The nanobody reviewed here covered a surface of UPF0102 protein C4562_06755, from Actinomycetota bacterium, made up of a helix face, a neighboring strand and nearby loops. The patch was largely hydrophobic, with polar and charged side chains around it.

Target sequence: MINKELGKQGEAMACLLLKRQGFSILCRNYANRIGEIDVIAKKGNTLVFCEVKTRNNTNYGQPFEAVSSHKQKTINRLALMFLQRHPELLDYEIRFDVVSILFNGKKHNIFHIENAF

Starting nanobody: QVQLVESGGGLVQAGGSLRLSCAVSGRTSDVYAYGWFRQAPGKEREFVAGIRTIKGTTYVADSAKGRFTISRDNAKNSVYLQMDSLKPEDTALYYCAAGVSVAGKTLSRPEDYDYWGQGTQVTVSS

Here is the predicted structure of the unmutated complex.
């Protein structure tokens, strides 16, 4: 059971992590023809656009690949579009975060990288 | 890519006015904010004014408040700095800048901007 199912699980876990940290989830899977932002969340005066990465990997310690510069530009363009529709959020501190989830059988490790890019 | 070309600098007497123009080209739809910065000899580049592309919200540094106005003309792909009541301490090389990343921006720091023009000199005589 394949990258799509892993991605759904990872996204749900990322949302739970963010909620436990005090974030409100504003949107999941914000998408259009140019791409997708996995999670948009806010806490206090902070607005986070979050990329969720998942691996099913038995080789512990392998680093997740960084978000490519092409993907970073796509996410930034989507964030700008989101802000155009939600101008009340313009004065928030805006972050791009990554939540990486490594599945290893029935176990998992979660890594939350703030200001990842 | 975004290209920025400043114009309108020159020599003016104290109390006078100048209008700087910044012609913007390239992928302008990706720009989140435009700013004007200035740099006097021997000093760090300092923020003068900025404008967001969303809502047109403007920011002006305390040293220029009430005297300088930033504006934008989307149709002409231009950003302007109207400078009134000029003082000798306003003498500097003035730069137009564009920021495309929305993250971590305070809009008042040079590192918040990704593209820069070559500058236009403003000299204010007493």
């Amino acid at each position: 059971m394949i990258n799509k199912e892993l991605g759904k699980q990872g996204e749900a876990m990322a949302c739970l992590l963010l909620k436990r940290q005090g974030f409100s989830i504003l949107c999941r899977n914000y998408a259009n023809r140019i791409g997708e932002i996995d999670v948009i969340a806010k806490k206090g005066n902070t607005l986070v656009f979050c990329e969720v990465k998942t691996r099913n990997n038995t080789n512990y310690g392998q680093p997740f690949e960084a978000v490519s510069s092409h993907k970073q530009k796509t996410i930034n363009r989507l964030a700008l579009m989101f802000l155009q529709r939600h101008p009340e959020l313009l004065d928030y501190e805006i972050r791009f975060d990554v939540v990486s989830i490594l599945f290893n059988g029935k176990k998992h490790n979660i890594f939350h990288i703030e200001n990842a890019f | 890519q975004v290209q920025l070309v400043e114009s309108g600098g020159g020599l003016v007497q104290a109390g006078g006015s100048l209008r700087l123009s910044c012609a913007v080209s390239g992928r302008t739809s990706d720009v989140y904010a435009y700013g004007w910065f200035r740099q006097a000899p021997g000093k760090e580049r300092e923020f003068v004014a900025g404008i967001r592309t969303i809502k047109g919200t403007t920011y002006v540094a305390d040293s220029a408040k009430g005297r300088f106005t930033i504006s934008r003309d989307n149709a002409k792909n231009s950003v302007y700095l109207q400078m009134d009541s000029l003082k000798p301490e306003d003498t500097a090389l003035y730069y137009c800048a564009a920021g495309v990343s929305v993250a971590g921006k305070t809009l008042s720091r040079p590192e918040d901007y990704d593209y820069w023009g070559q500058g236009t000199q403003v000299t204010v005589s007493s």

All structures and binding effects described here came from computation, and none was measured. Residues are numbered sequentially along each chain, not by an antibody scheme. In each round, a script mutated the nanobody's best design so far, called the template.

## Round 1

The mutations were Ser101 to Asn in CDR3, where the serine grazed the target's Asn76 and Phe96, and Ser108 to Thr, which had no lasting target contact. Here the pair was predicted to lower binding, and the template stood. The new side chains behaved like the old, and the binder's Ala103 gained packing on the target's Ile94, so the contacts did not explain the loss.

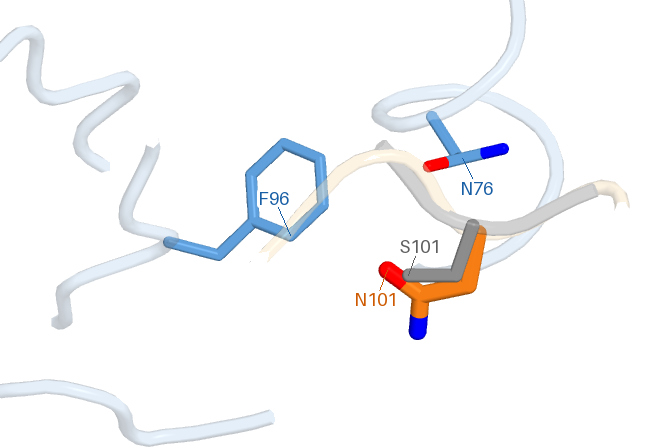
Ser101 to Asn by the target's Asn76 and Phe96, with the old side chain gray, the new one orange and target residues blue. Dashes in these pictures mark polar contacts in a single prediction; the text follows the consensus of the predictions, so the two can differ.

## Round 2

In CDR1, Asp30 to Thr removed a salt bridge to the target's Arg77, and Tyr32 to Trp replaced a ring resting on its Leu80 and Leu90. The predicted binding outlook was strongly negative, and both were dropped. No reliable pose emerged. The larger ring may have fitted poorly, but the two effects could not be separated.

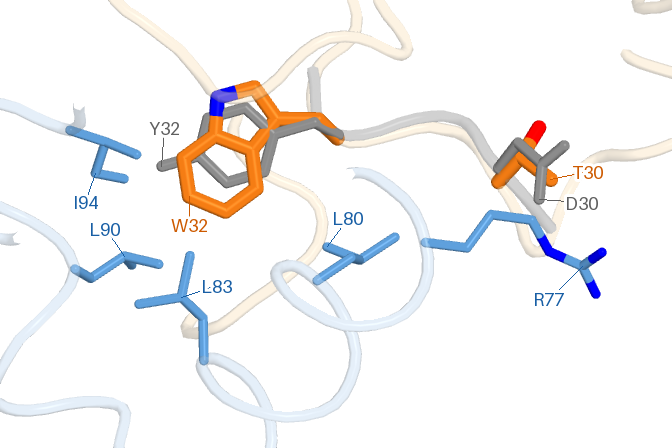
Tyr32 to Trp and Asp30 to Thr, with the target's Arg77, Leu80 and Leu90.

## Round 3

Arg27 to Tyr removed a positive charge near the target's Arg77. Arg52 to Pro, in CDR2, replaced a residue that packed against the target's Leu90, hydrogen-bonded to its backbone and formed a salt bridge with Asp91. In this variant, the modelled association was far weaker than in the template, which was kept. The binding mode became uncertain. Proline may have distorted CDR2, though the tyrosine could also have been responsible.

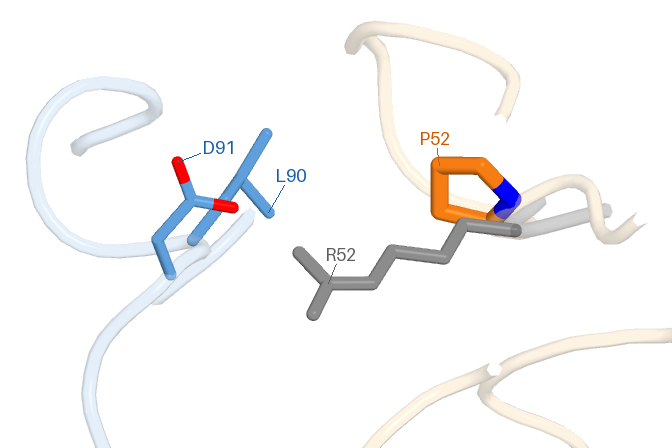
Arg52 to Pro, with the target's Leu90 and Asp91.

## Round 4

Ser29 to Phe enlarged a residue that brushed the target's Leu80. Val102 to Leu lengthened one seated among the target's Leu80, Leu83, Ile94 and Phe96, its backbone hydrogen-bonded to Asn76. Here computed binding fell sharply, and neither mutation was retained. The complex could not be placed with confidence. Added bulk at either position may have crowded the interface.

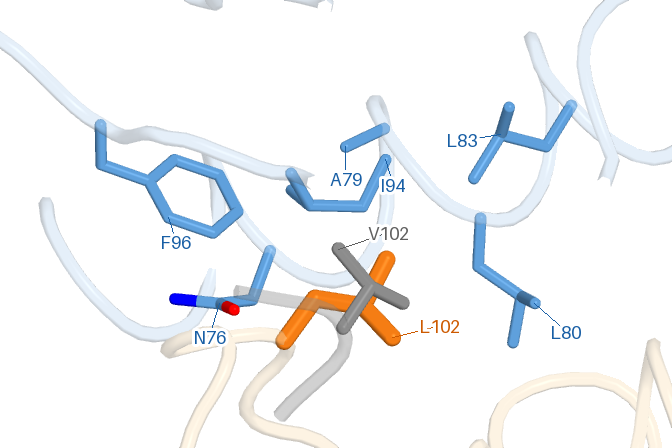
Val102 to Leu among the target's Leu80, Leu83, Ile94 and Phe96.

## Round 5

Ile54 to Gln changed a CDR2 residue lying against the target's Leu83, Gln84 and Leu90, and Val102 to Gln changed the valine in the adjoining hydrophobic cluster. The outlook for predicted binding was much poorer, so the template stayed. There was no dependable pose. Polar amides probably suited these greasy surroundings badly, although neither was tested alone.

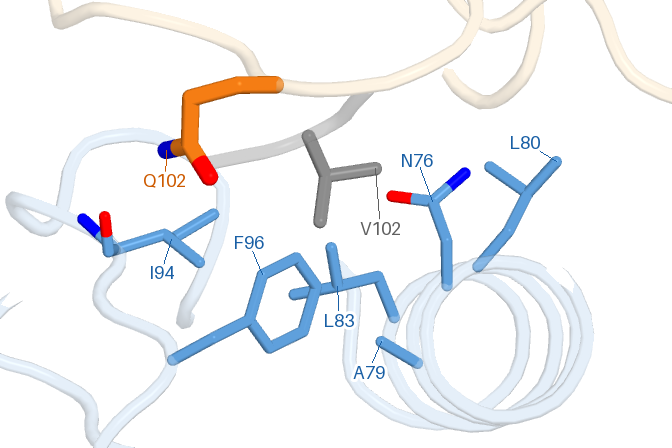
Val102 to Gln overlaid on the template's pose, with the target's Leu80, Leu83, Ile94 and Phe96.

## Round 6

Ile54 to Val, on its own, trimmed one carbon from the side chain touching the target's Leu83, Gln84 and Leu90. The variant was expected to bind far more weakly than the template and was discarded. Its pose was again unresolved. Since valine is also hydrophobic, the site seemed to need isoleucine's reach and shape, and changing position 54 might alone have accounted for round 5.

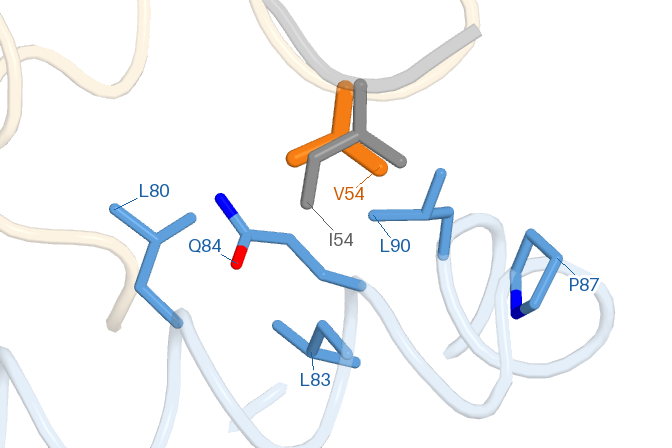
Ile54 to Val, with the target's Leu83, Gln84 and Leu90.

## Round 7

Ser101 to Asp altered the serine skimming the target's Asn76 and Phe96, while Ala103 to Lys extended a residue packed on Phe96. Here predicted binding rose, and the variant became the template. Lys103 lay against the target's Ile94 and Phe96 and hydrogen-bonded to the backbone of Phe117, and the binder's Val102 added packing on Asn76. Asp101 only grazed Asn76. Lysine's long nonpolar stem and polar tip offered a plausible reason, though the gain belonged to the pair.

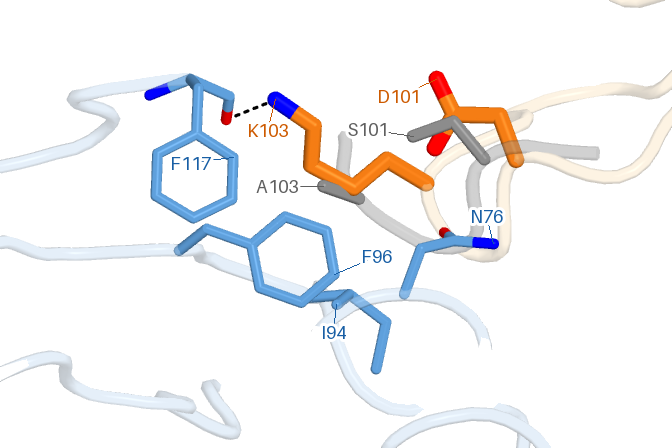
Ala103 to Lys and Ser101 to Asp, with the target's Asn76, Ile94, Phe96 and Phe117.

## Round 8

Ser29 to Gly removed a side chain lightly touching the target's Leu80 and Gln84. Lys55 to Arg replaced a CDR2 residue that packed on the target's Pro87 and Leu90 and hydrogen-bonded to the Pro87 backbone. The modelled binding outlook was negative, and the template was unchanged. Arg55 kept the Pro87 contacts but lost Leu90, while Gly29 brushed Leu80. Reduced packing or a looser CDR1 may have been the cost.

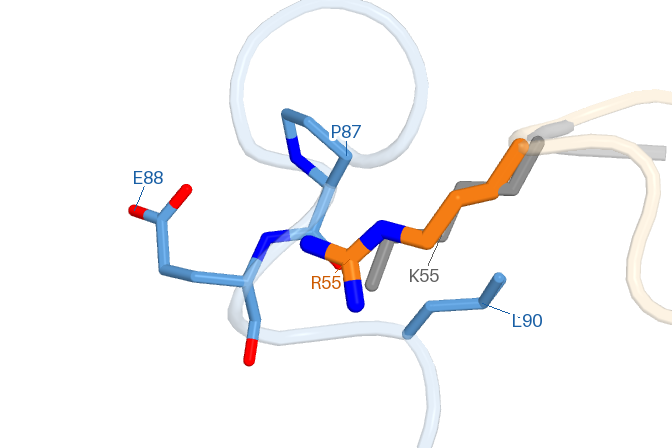
Lys55 to Arg, with the target's Pro87, Glu88 and Leu90.

## Round 9

Ser29 to Asn revisited the serine near the target's Leu80 and Gln84, and Asp101 to Ser restored the original residue beside its Asn76. In this variant, computed binding was stronger than in the template, and both mutations were carried forward. Neither new residue made more than a glancing contact. However, the binder's Val102 gained packing on the target's Ala79, and Lys103 gained a hydrogen bond to its Asn115, suggesting an indirect benefit through the seating of CDR3.

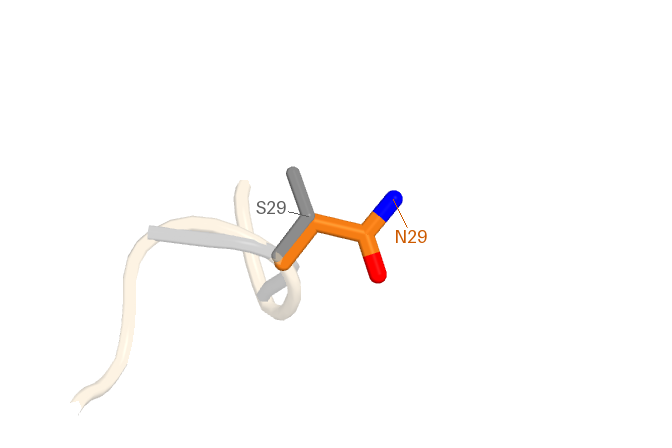
Ser29 to Asn, with no target residue close enough to draw.

## Round 10

Tyr32 to Trp again enlarged the ring on the target's Leu80 and Leu90, now with Ser101 to Gly at the serine grazing Asn76. Here binding was predicted to drop steeply, and the template was retained. Trp32 still covered both leucines, and Gly101 brushed Asn76, Arg77 and Leu80. Nearby contacts shifted: the binder's Lys55 gained a salt bridge to the target's Asp91, but its Val100 lost a backbone hydrogen bond to Asn76 and its Lys103 left Ile94. Tryptophan, shared with round 2, was a suspect, although glycine could have loosened CDR3.

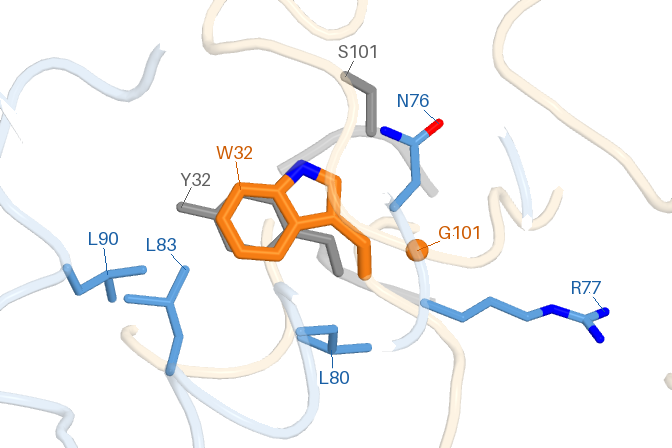
Tyr32 to Trp and Ser101 to Gly, with the target's Asn76, Arg77, Leu80 and Leu90.

## Round 11

Gly99 to Arg added a long side chain at a CDR3 position with no steady target contact. The predicted binding outlook was positive, and this became the template. Arg99 also made no persistent contact. The binder's Lys103 gained packing on the target's Phe117, and its Gly104 regained a backbone hydrogen bond with Ile94, while some packing on Asn76, Ala79 and Ile94 was lost. Replacing a flexible glycine may have steadied the loop.

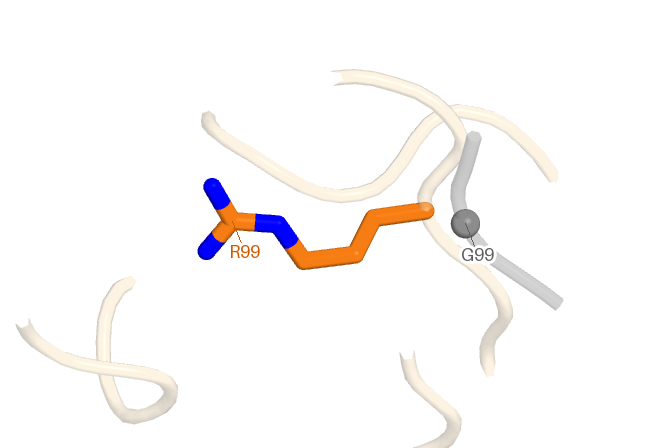
Gly99 to Arg, with no target residue near enough to show.

## Round 12

Lys105 to Asn shortened a CDR3 residue resting on the target's Glu93. The variant's modelled hold on the target was about as strong as the template's, so lysine stayed. Asn105 kept the packing and added a hydrogen bond to Glu93, which probably earned little because such polar groups are also well satisfied by water.

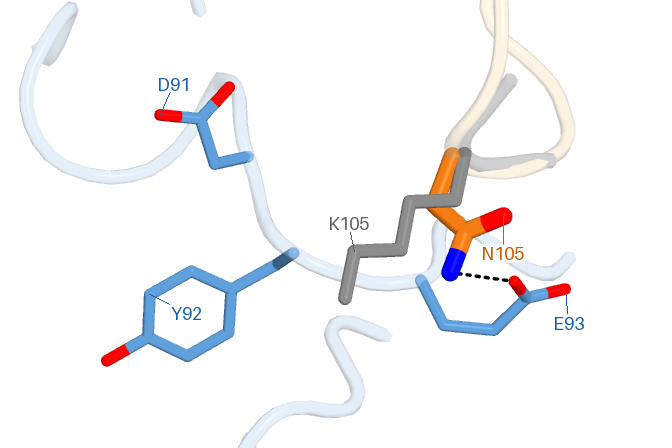
Lys105 to Asn, with the target's Asp91, Tyr92 and Glu93.

## Round 13

Tyr34 to Val changed a CDR1 residue with no regular target contact. Lys103 to Ser shortened the side chain that packed on the target's Phe96 and Phe117 and bonded to the latter's backbone. Here the pair lowered expected binding and was set aside. Ser103 touched only Phe96, and Val34 stayed off the target. Losing Phe117 fitted the reading of round 7, but Val34 might have disturbed the nanobody itself.

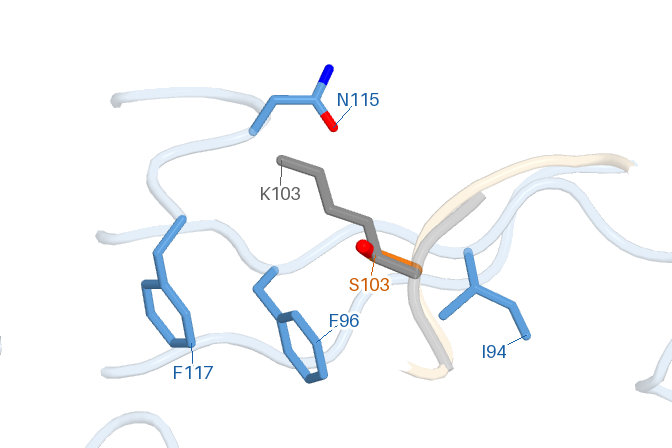
Lys103 to Ser, with the target's Phe96, Asn115 and Phe117.

## Round 14

Asp30 to Thr again removed the salt bridge to the target's Arg77, and Tyr59 to Arg replaced a CDR2 residue hydrogen-bonded to its Asp91. The computed binding outlook was neutral, and the template remained. Thr30 just reached Leu80, while Arg59 formed a salt bridge with Asp91. Either the new ion pair offset the lost one or neither mattered much. The result also pointed toward tryptophan as the problem in round 2.

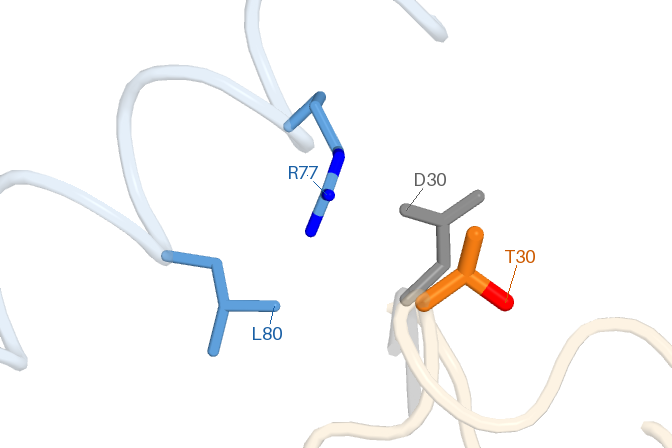
Asp30 to Thr, with the target's Arg77 and Leu80.

## Round 15

Asn29 to Glu put a charge at the position skimming the target's Leu80. Arg52 to Gly removed the side chain engaging its Leu90 and Asp91. In this variant, predicted binding roughly matched the template, which was kept. Glu29 still grazed Leu80, Gly52 had no stable contact, and the binder's Asp30 lost its packing on Arg77. Arg52's contacts therefore appeared dispensable, and their loss alone was unlikely to explain round 3.

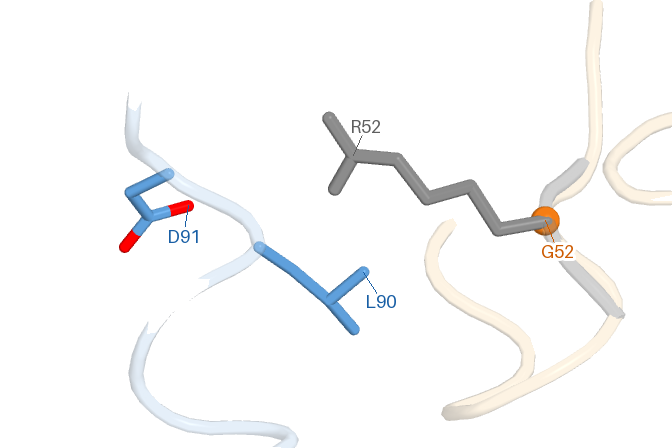
Arg52 to Gly, with the target's Leu90 and Asp91.

## Round 16

Val102 to Tyr enlarged the residue nestled against the target's Leu80, Leu83 and Phe96. Gly104 to Ser added a side chain where the binder's backbone paired with the target's Ile94. Here modelled binding fell greatly, and both were rejected. No trustworthy pose was found. The ring may have overfilled the cluster, or serine may have hindered the backbone pairing.

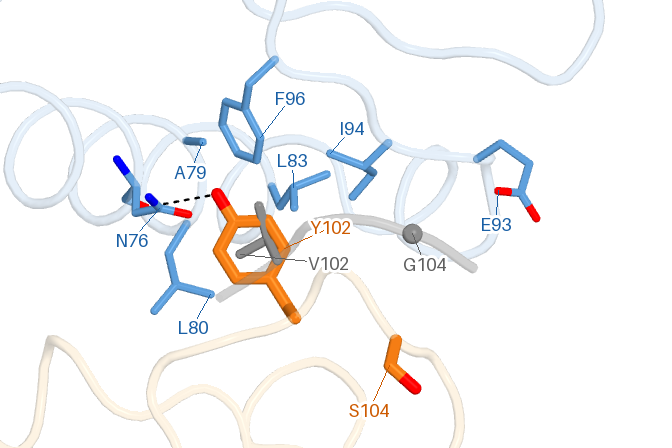
Val102 to Tyr and Gly104 to Ser, with the target's Leu80, Leu83, Ile94 and Phe96.

## The final design and the target's preferences

The best design came from round 11 and differed from the start by Ser29 to Asn, Gly99 to Arg and Ala103 to Lys. It was predicted to bind far better than the starting nanobody, with a confidently modelled interface.

Final nanobody: QVQLVESGGGLVQAGGSLRLSCAVSGRTNDVYAYGWFRQAPGKEREFVAGIRTIKGTTYVADSAKGRFTISRDNAKNSVYLQMDSLKPEDTALYYCAARVSVKGKTLSRPEDYDYWGQGTQVTVSS

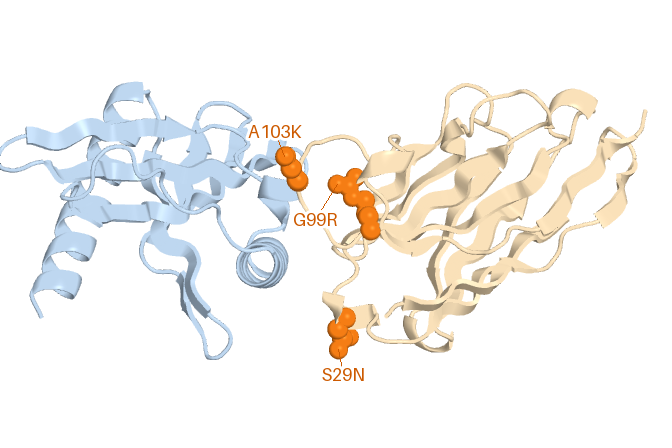
The whole final complex, with the target pale blue, the binder pale orange and side chains that differ from the start as orange spheres.

The predictions favored closely fitted hydrophobic side chains over the target's Leu80, Leu83, Leu90 and Phe96, supplied by the binder's Tyr32, Ile54 and Val102. Only position 54 was tested alone, but every variant that changed any of these fared much worse. The better designs also had a long Lys103 reaching the target's Phe117, Arg99 in place of glycine, and CDR3 backbone hydrogen bonds to the target's Asn76 and Ile94.

Polar contacts with the target's Arg77, Asp91 and Glu93 looked negotiable, since variants changing the binder's positions 30, 52, 59 and 105 could hold predicted binding steady. The predictions argued against shortening Ile54 and, less directly, against tryptophan at 32, proline at 52, a short side chain at 103, and larger or polar side chains at 102.